The target is an invasion associated locus B family protein from Microcoleaceae.

Target sequence: MKRVRWLSGVLSLGMLSFTLATVGTQVAHAQRAIPWSDMNCQVQGWWRNLREDIVIGRELYTSVLRIYPGTSLTCKLPGGQASLRLEFVIPETKAPIQLDVYVDGNQVASRTGKNGKLHTMLVDVSNGKSLSLDIDCAEATGCIDHGGLRNIMDGYNFIKFQIEPGASSPGSL

Starting minibinder, 65 residues: LKYTFEELEQMAQSASDEELKKFRRKLVPQVSEDYTDEGTQKKVFFYYLYKEMKKRGVKVKHKKQ

The two are predicted to dock like this:
Amino acid sequence: MKRVRWLSGVLSLGMLSFTLATVGTQVAHAQRAIPWSDMNCQVQGWWRNLREDIVIGRELYTSVLRIYPGTSLTCKLPGGQASLRLEFVIPETKAPIQLDVYVDGNQVASRTGKNGKLHTMLVDVSNGKSLSLDIDCAEATGCIDHGGLRNIMDGYNFIKFQIEPGASSPGSL
Amino acid sequence: LKYTFEELEQMAQSASDEELKKFRRKLVPQVSEDYTDEGTQKKVFFYYLYKEMKKRGVKVKHKKQ
């Protein structure tokens, strides 16, 4: 009689539609990333905190970290669900990078990064205790003998180097 | 320069596994931002030590704690 026809004008807008919106409050919270500067690492090699602007093609990138070839590093992981995010740019004049990633001594990722572009690696490091990276040139003569020593020993520039807790990468390589 | 890059490579290739570990550990302390010939020699030698250890499967263990 009167309830169904009257309710379509008033109640159908307000109450029932918004109760389903409470599911949005259970969306996983973005946890703060742990940048290189806050990571607990032991390094065999050379690195610098370095803010440099790098142009590749028509894009400007700002690095925050330089790591030199022949460097091995080992860092503590936070535990639980986590991803490692690496973003690095390699100028056309520099040798391609070889970057190997280990969790608890097991290789979980490997990248040969060509020069002249931005690279992104997103590596699942969930439930790991120890993260290790080996950073090298993909071509040994490219590090030492490629166009002379000076270009080889400039290192590799990272735009991002961070742990992202609470994020799970589905193994994107 | 005291050594050529070829000589530094050969020195690394001639080292024993224990010498590789010792030399690399000894060179770990930061070399200055100085790009003088001496600083370059150490960086190049350190690199060749790394390459030889990786080729042989010799791991450099860090005790974190």
């Amino acid at each position: 009689m009167k309830r169904v026809r009257w309710l379509s004008g008033v109640l159908s807008l307000g109450m029932l539609s918004f109760t389903l919106a409470t599911v949005g409050t259970q969306v996983a919270h973005a946890q703060r990333a742990i940048p290189w500067s806050d990571m607990n690492c032991q390094v065999q090699g050379w690195w610098r905190n370095l803010r440099e602007d790098i142009v590749i093609g028509r894009e400007l990138y700002t690095s925050v970290l330089r790591i030199y070839p022949g460097t091995s590093l080992t860092c503590k992981l936070p535990g639980g669900q986590a991803s490692l995010r690496l973003e690095f740019v390699i100028p056309e004049t520099k040798a391609p990078i070889q970057l190997d990633v280990y969790v608890d001594g097991n290789q979980v990722a490997s990248r040969t990064g060509k020069n002249g572009k931005l690279h992104t690696m997103l590596v699942d490091v969930s439930n790991g205790k120890s993260l290790s990276l080996d950073i090298d040139c993909a071509e040994a003569t490219g590090c030492i003998d490629h166009g002379g020593l000076r270009n080889i020993m400039d290192g590799y520039n990272f735009i991002k180097f961070q742990i992202e807790p609470g994020a799970s990468s589905p193994g994107s390589l | 320069l005291k050594y050529t890059f070829e000589e530094l490579e050969q020195m690394a290739q001639s080292a024993s596994d224990e010498e590789l570990k010792k030399f690399r550990r000894k060179l770990v302390p930061q070399v200055s931002e100085d790009y003088t010939d001496e600083g370059t020699q150490k960086k190049v030698f350190f690199y060749y030590l790394y390459k030889e250890m990786k080729k042989r499967g010799v791991k450099v263990k860090h005790k974190k704690q």

The site spans several strands of the target and the helices beside them. It offers nonpolar surface at Trp46, Ile144 and Met153, accessible backbone at Gly45 and Gly70, and polar or charged side chains at Gln44, Arg48, Asp134 and Asp136.

All structures and binding effects described here come from computation, not from experiment. Each trial makes one or two swaps in the template, meaning the best design so far, and is compared with it. Swaps always refer to binder residues.

## Trial 1: Tyr50→Lys and Lys64→Thr

Tyr50, in binder helix 3, rests against target Gly70, while Lys64, in the binder's tail, only grazes target Gln42. With lysine at 50 and threonine at 64, predicted affinity falls sharply. The variant cannot be placed reliably on the target, so its contacts are unknown. A charge may be a poor substitute for a ring lying against backbone, but either swap could be responsible.

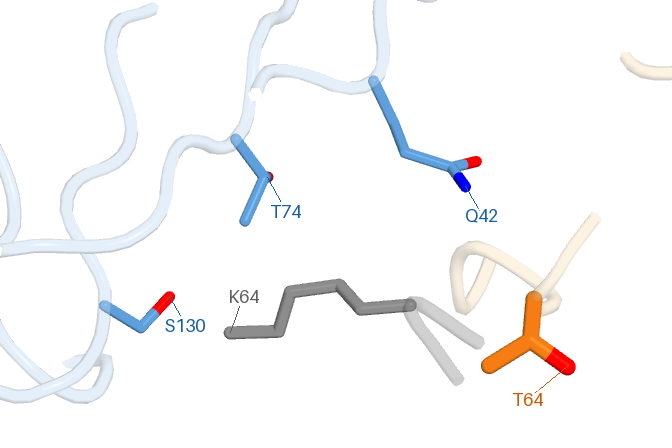
Lys64→Thr, with the variant laid onto the template's pose, showing the old side chain in gray, the new in orange, and target Gln42, Thr74 and Ser130 in blue. Only one of the repeated predictions is pictured each time, with dashes for its possible hydrogen bonds; the discussion ignores those that don't recur across predictions.

## Trial 2: Lys43→Met and Lys61→Tyr

Lys43, in helix 3, lies against target Trp46 and Met153, and Lys61, in the tail, has no lasting partner. Predicted affinity rises when both are replaced, and this variant becomes the template.

Met43 keeps the old contacts and adds target Ile152, while Tyr61 lies along target Gln42, Val43, Gln44 and Ser72. Binder Lys64 also gains a hydrogen bond to the backbone of target Ser37. Methionine plausibly suits a greasy patch better than a charged amine does, and the ring may help seat the tail, though their shares cannot be separated.

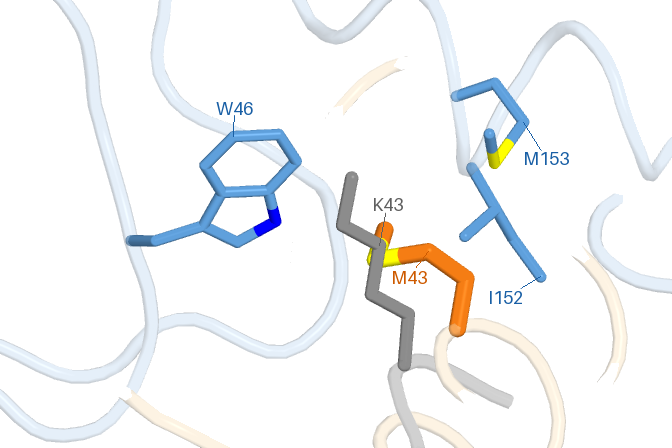
Lys43→Met beside target Trp46, Ile152 and Met153.

## Trial 3: Tyr35→Phe

Tyr35, in the loop before helix 3, touches target Met153 and hydrogen-bonds to Asp154. Removing its hydroxyl is expected to hurt, so the template stays. Phe35 still meets Met153 but cannot bond to the aspartate, which suggests that the polar contact matters here.

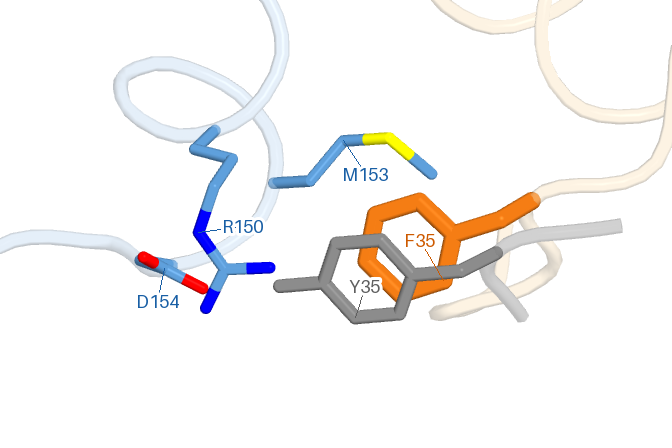
Tyr35→Phe with target Arg150, Met153 and Asp154.

## Trial 4: Arg24→Lys

Arg24, in helix 2, donates a hydrogen bond to the backbone of target Gly70. With lysine there, predicted affinity is about the same, and the swap is not kept. Lys24 finds no steady partner, while nearby contacts rearrange. The arginine's bond seems either to be worth little or to be easily offset.

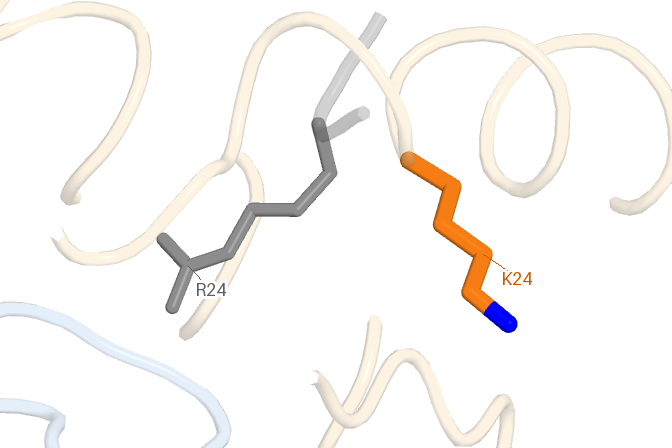
Arg24→Lys, with the old binder laid onto the new pose and no target residue near enough to draw.

## Trial 5: His62→Ile

His62, in the tail, pairs backbone to backbone with target Val43. Isoleucine leaves predicted affinity essentially level, and the template stands. Ile62 makes the same hydrogen bond, probably because a main-chain contact asks little of the side chain.

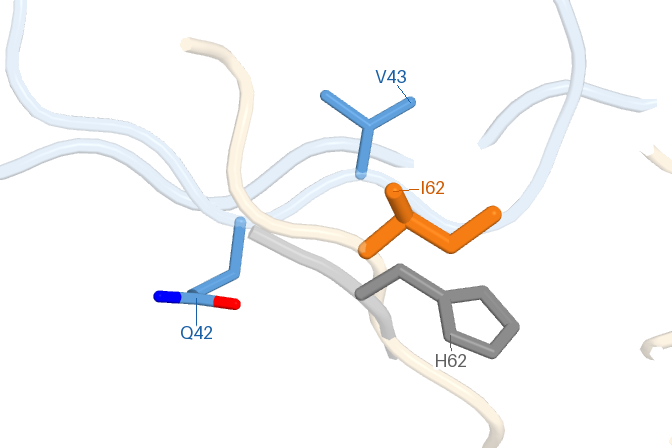
His62→Ile next to target Gln42 and Val43.

## Trial 6: Lys63→Arg

The neighboring Lys63 uses its backbone to hydrogen-bond with target Gln42. The arginine variant is a comparable predicted binder and is not adopted. Both the bond and the positive charge survive, so the target likely sees little difference.

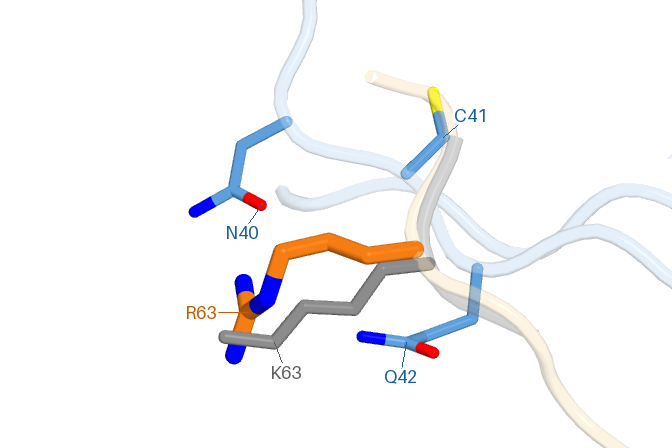
Lys63→Arg alongside target Asn40, Cys41 and Gln42.

## Trial 7: Glu33→Ile and Tyr35→Leu

Loop residue Glu33 forms salt bridges with target Arg48 and Arg66, hydrogen-bonds to Tyr68 and touches Trp46, although it sits near the like charge of Asp154. Binder Tyr35 engages target Met153 and Asp154. The double variant is a poorer predicted binder and is dropped.

Ile33 leans on target Arg48 and Tyr68 with no polar bonds, and Leu35 only brushes Met153. Nonpolar side chains appear to serve this charged area badly. Since a swap at 35 alone already lowers predicted affinity, the cost at 33 is uncertain.

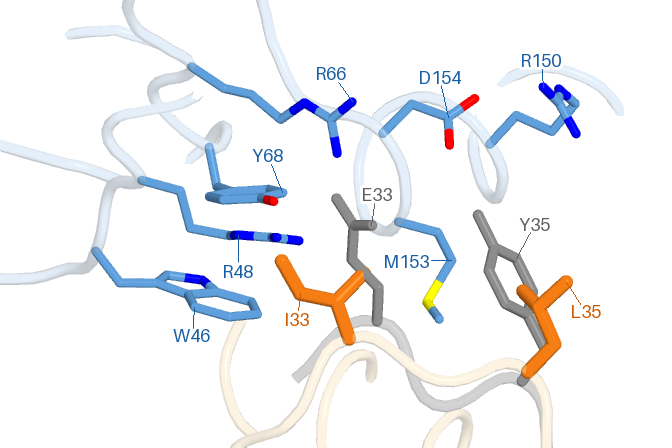
Glu33→Ile and Tyr35→Leu among target Trp46, Arg48, Arg66, Tyr68, Met153 and Asp154.

## Trial 8: Lys54→His

Lys54, in helix 3, makes a salt bridge with target Asp134. Histidine is expected neither to help nor to hurt, and lysine stays. His54 hydrogen-bonds to the same aspartate, suggesting that a full positive charge is dispensable here.

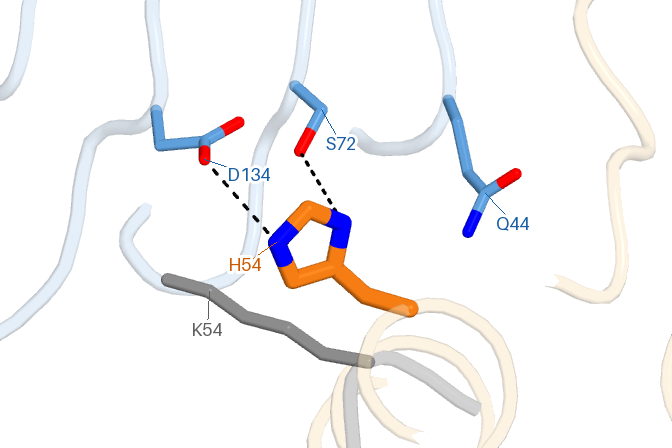
Lys54→His with target Gln44, Ser72 and Asp134.

## Trial 9: Val60→Ala and Lys64→Glu

Val60 bonds through its backbone to target Gln44. In the current template, Lys64 nestles among target Trp36, Cys41, Val43 and Trp47, donates hydrogen bonds to the backbone of Trp36, Ser37 and Met39, and pairs its own backbone with Cys41. Predicted affinity is lower after these swaps, and neither is kept.

Ala60 retains its bond, but Glu64 leaves the pocket and merely skims target Thr74 and Ser130. Binder His62 also loses its pairing with target Val43. The charge reversal is the likelier cause, since backbone carbonyls welcome an ammonium group and repel a carboxylate, but it is not tested alone.

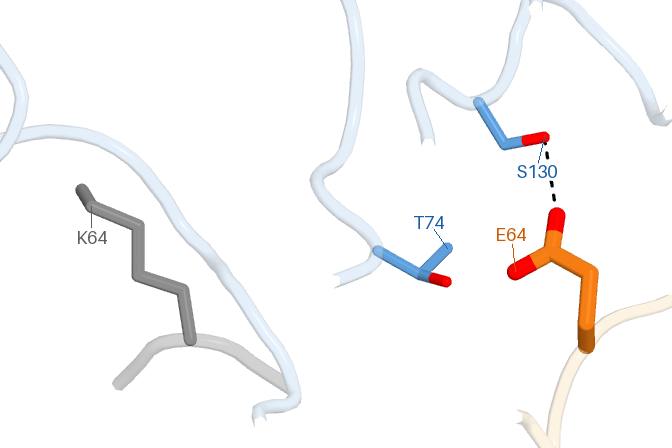
Lys64→Glu near target Thr74 and Ser130, with the old binder laid onto the new pose.

## Trial 10: Lys54→Glu and Val58→Phe

Lys54 pairs with target Asp134, and Val58, just past helix 3, has only a glancing contact with target Gln44. The variant is expected to be a weaker binder, so the template is unchanged. Neither new side chain holds a steady contact. Repulsion between Glu54 and the target aspartate is a reasonable explanation, though the bulk of Phe58 may contribute.

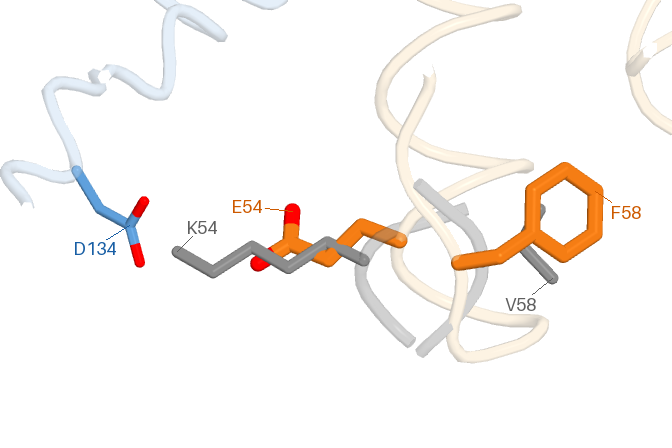
Lys54→Glu and Val58→Phe with target Asp134.

## Trial 11: Arg24→Tyr and Val31→Met

Arg24 bonds to the backbone of target Gly70, and loop residue Val31 sits against target Trp46. Predicted affinity is much higher with the two swaps, and the variant becomes the template.

Tyr24 lies on target Gln44 and hydrogen-bonds to the backbone of Gly45. Met31 stays on target Trp46, which binder Phe46 now touches too. Tyrosine may offer a more rigid combination of packing and bonding than arginine, and methionine may cover the tryptophan more fully than valine. The gain can be credited only to the pair.

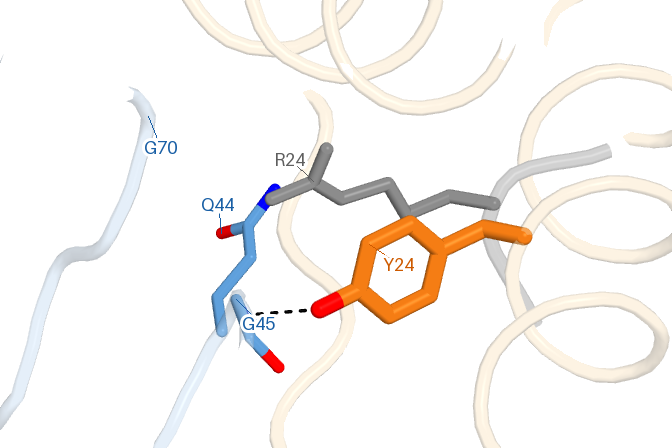
Arg24→Tyr beside target Gln44, Gly45 and Gly70.

## Trial 12: Tyr50→Leu

Tyr50 now contacts target Gln44 and Gly70 and hydrogen-bonds to Ser72. The leucine variant is a better predicted binder and takes over as the template.

Leu50 fits against target Gln44, Gly45 and Gly70. The bond to Ser72 is gone, as is the salt bridge from binder Lys54 to target Asp134. A compact nonpolar side chain seems to match this glycine-lined surface well enough to outweigh both losses.

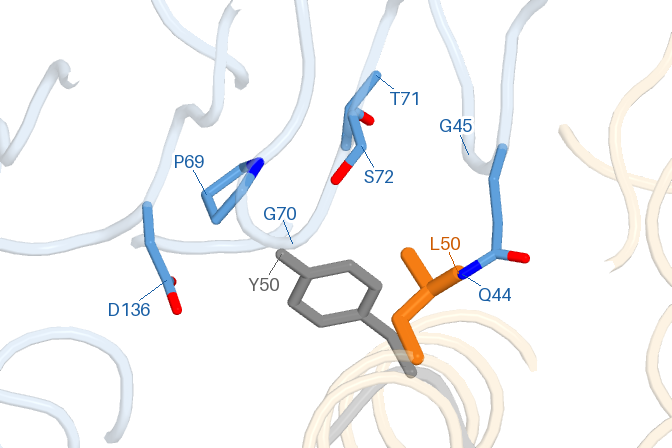
Tyr50→Leu amid target Gln44, Gly45, Gly70 and Ser72.

## Trial 13: Thr40→Met and Tyr61→Gln

Thr40, in helix 3, just reaches target Met153, while Tyr61 covers target Gln42, Val43 and Gln44. Predicted affinity hardly moves, and the template stays. Met40 makes fuller contact with Met153, and Gln61 keeps Gln42 and Val43 but loses Gln44. Both swaps may be neutral, or a gain may cancel a loss.

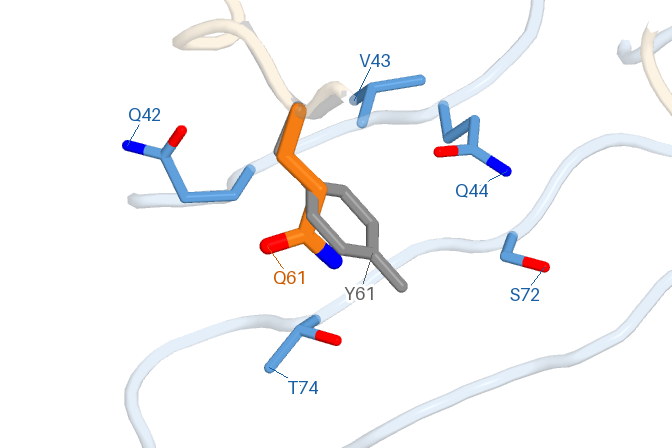
Tyr61→Gln along target Gln42, Val43, Gln44 and Ser72.

## Trial 14: Tyr35→Arg and Tyr61→Phe

Tyr35 touches target Met153 and bonds to Asp154, and Tyr61 lies along the target strand from Gln42 to Gln44. The variant is expected to bind about as well as the template and is not carried forward.

Arg35 stays on Met153 and forms a salt bridge with Asp154. Phe61 keeps the strand contacts and adds target Ser72. Each replacement apparently preserves the useful feature: a hydrogen-bond donor at 35 and a packing surface at 61.

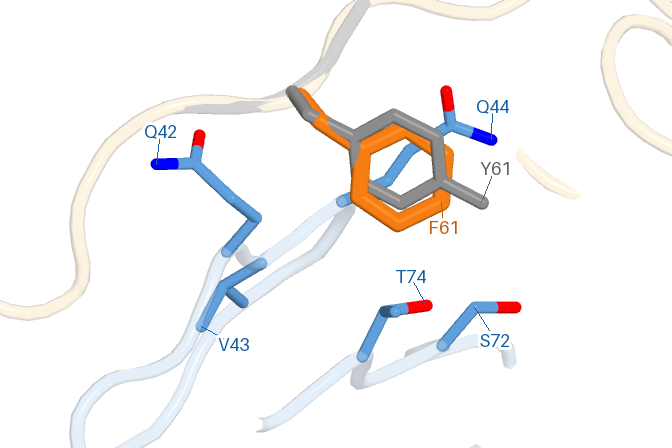
Tyr61→Phe with target Gln42, Val43, Gln44 and Ser72.

## Trial 15: Ser32→Thr and Tyr35→Arg

Loop residue Ser32 lightly brushes target Trp46, and Tyr35 meets target Met153 and Asp154. Predicted affinity is little changed, so neither swap is retained. Thr32 remains peripheral, and Arg35 again touches Met153 and pairs with Asp154. This supports the inference that position 35 accepts different donors that can reach the aspartate.

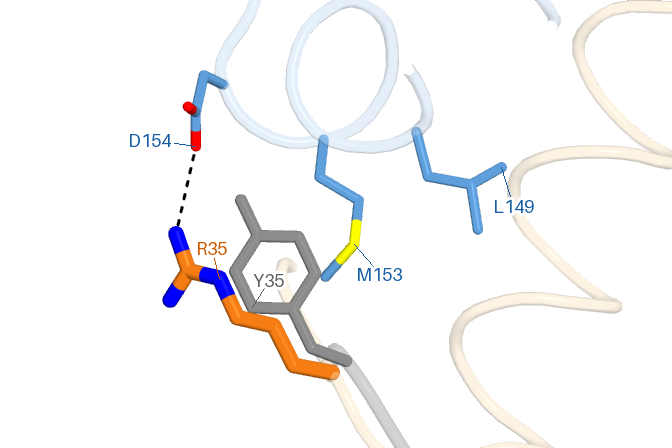
Tyr35→Arg near target Leu149, Met153 and Asp154.

## Trial 16: Ser32→Thr and Met43→Tyr

Ser32 sits at the fringe of target Trp46, while Met43 rests on both Trp46 and Met153. The result is a similar predicted binder, and the template holds. Thr32 adds no contact. Tyr43 keeps the methionine's partners, touches target Ile152 and hydrogen-bonds to its backbone. Binder Tyr47 loses its own contact with Ile152, so the larger ring may mostly redistribute the packing.

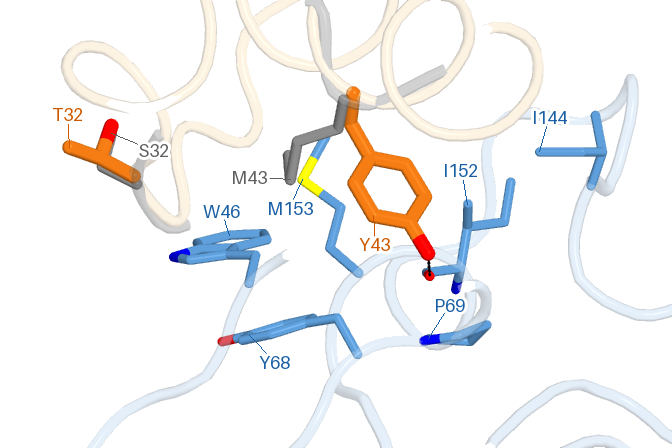
Met43→Tyr and Ser32→Thr with target Trp46, Tyr68, Ile152 and Met153.

## Trial 17: Tyr24→Ser and Lys64→Trp

Tyr24 engages target Gln44 and Gly45, and Lys64 occupies the pocket formed by target Trp36, Ser37, Met39, Cys41 and Trp47. Predicted affinity falls with these swaps, and both are discarded.

Ser24 has no stable contact. Trp64 lies against target Trp46 and Trp47 without the lysine's hydrogen bonds, and binder Tyr61 and His62 lose some strand contacts. Serine is probably too short, and tryptophan a poor partner for the pocket's carbonyls; either could explain the drop.

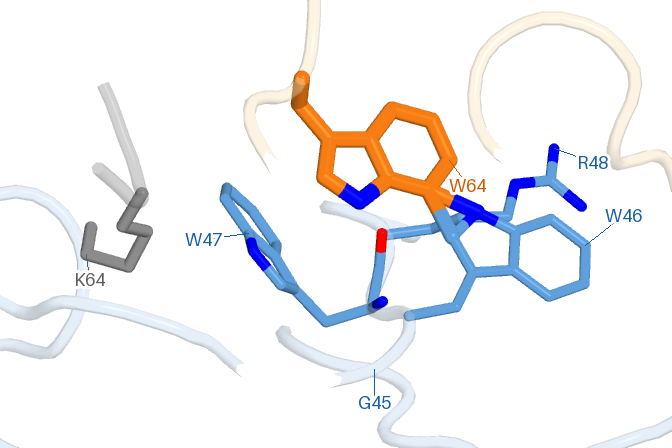
Lys64→Trp by target Gly45, Trp46, Trp47 and Arg48, with the old binder laid onto the new pose.

## Trial 18: Tyr24→Arg and Leu50→Phe

Tyr24 and Leu50 both meet target Gln44 and Gly45, and the leucine also touches Gly70. This variant is expected to be a far weaker binder, and the template is retained.

Arg24 only grazes target Val43, while Phe50 keeps Gln44 and Gly45 but loses Gly70. The swaps restore arginine at 24 and a ring at 50, probably spoiling the fit on one shared patch. Their separate costs are unknown.

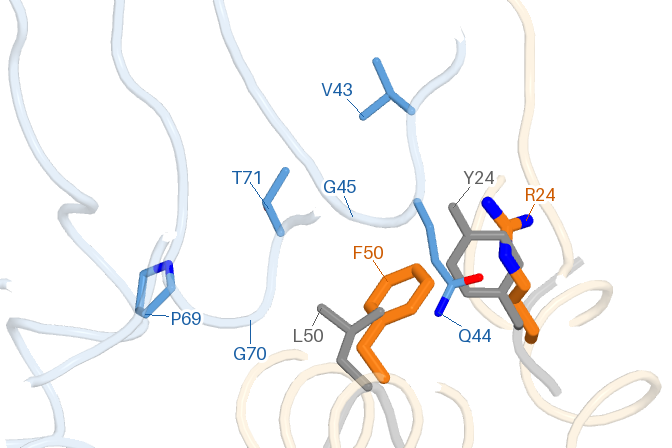
Leu50→Phe and Tyr24→Arg around target Val43, Gln44, Gly45 and Gly70.

## The best design and what the target favors

The best predicted binder is the variant from trial 12, which carries Arg24→Tyr, Val31→Met, Lys43→Met, Tyr50→Leu and Lys61→Tyr. Its predicted affinity is far higher than that of the start, and its interface is modelled with confidence.

Final sequence: LKYTFEELEQMAQSASDEELKKFYRKLVPQMSEDYTDEGTQKMVFFYYLLKEMKKRGVKVYHKKQ

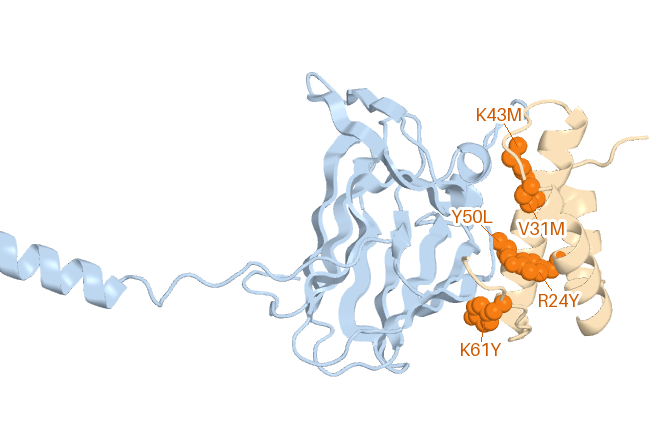
The whole final complex, with the target in pale blue, the binder in pale orange and the side chains that differ from the start as orange spheres.

At the center of the site, the predictions favor close, uncharged packing. Binder Tyr24 and a compact Leu50 cover the patch formed by target Gln44, Gly45 and Gly70. Binder Met31, Met43 and Phe46 surround target Trp46, with tyrosine also tolerated at 43. Binder Tyr47 bonds to target Asp136 and binder Tyr48 rests on target Ile144, although no trial varies positions 46 to 48.

Around that center, they favor matched polar groups: an acid at binder position 33 for target Arg48 and Arg66, a donor such as tyrosine or arginine at 35 for target Asp154, and lysine at 64 for the pocket of backbone carbonyls. Binder positions 60 to 63 follow the target strand largely through backbone bonds and tolerate several side chains, with 61 supplying packing.

The predictions argue against losing the donor at 35 and against an aromatic ring at 50. On the less certain evidence of paired swaps, they also disfavor lysine at 50, serine or arginine in place of Tyr24, a nonpolar residue at 33, an acid at 54 facing target Asp134, and threonine, glutamate or tryptophan in place of Lys64.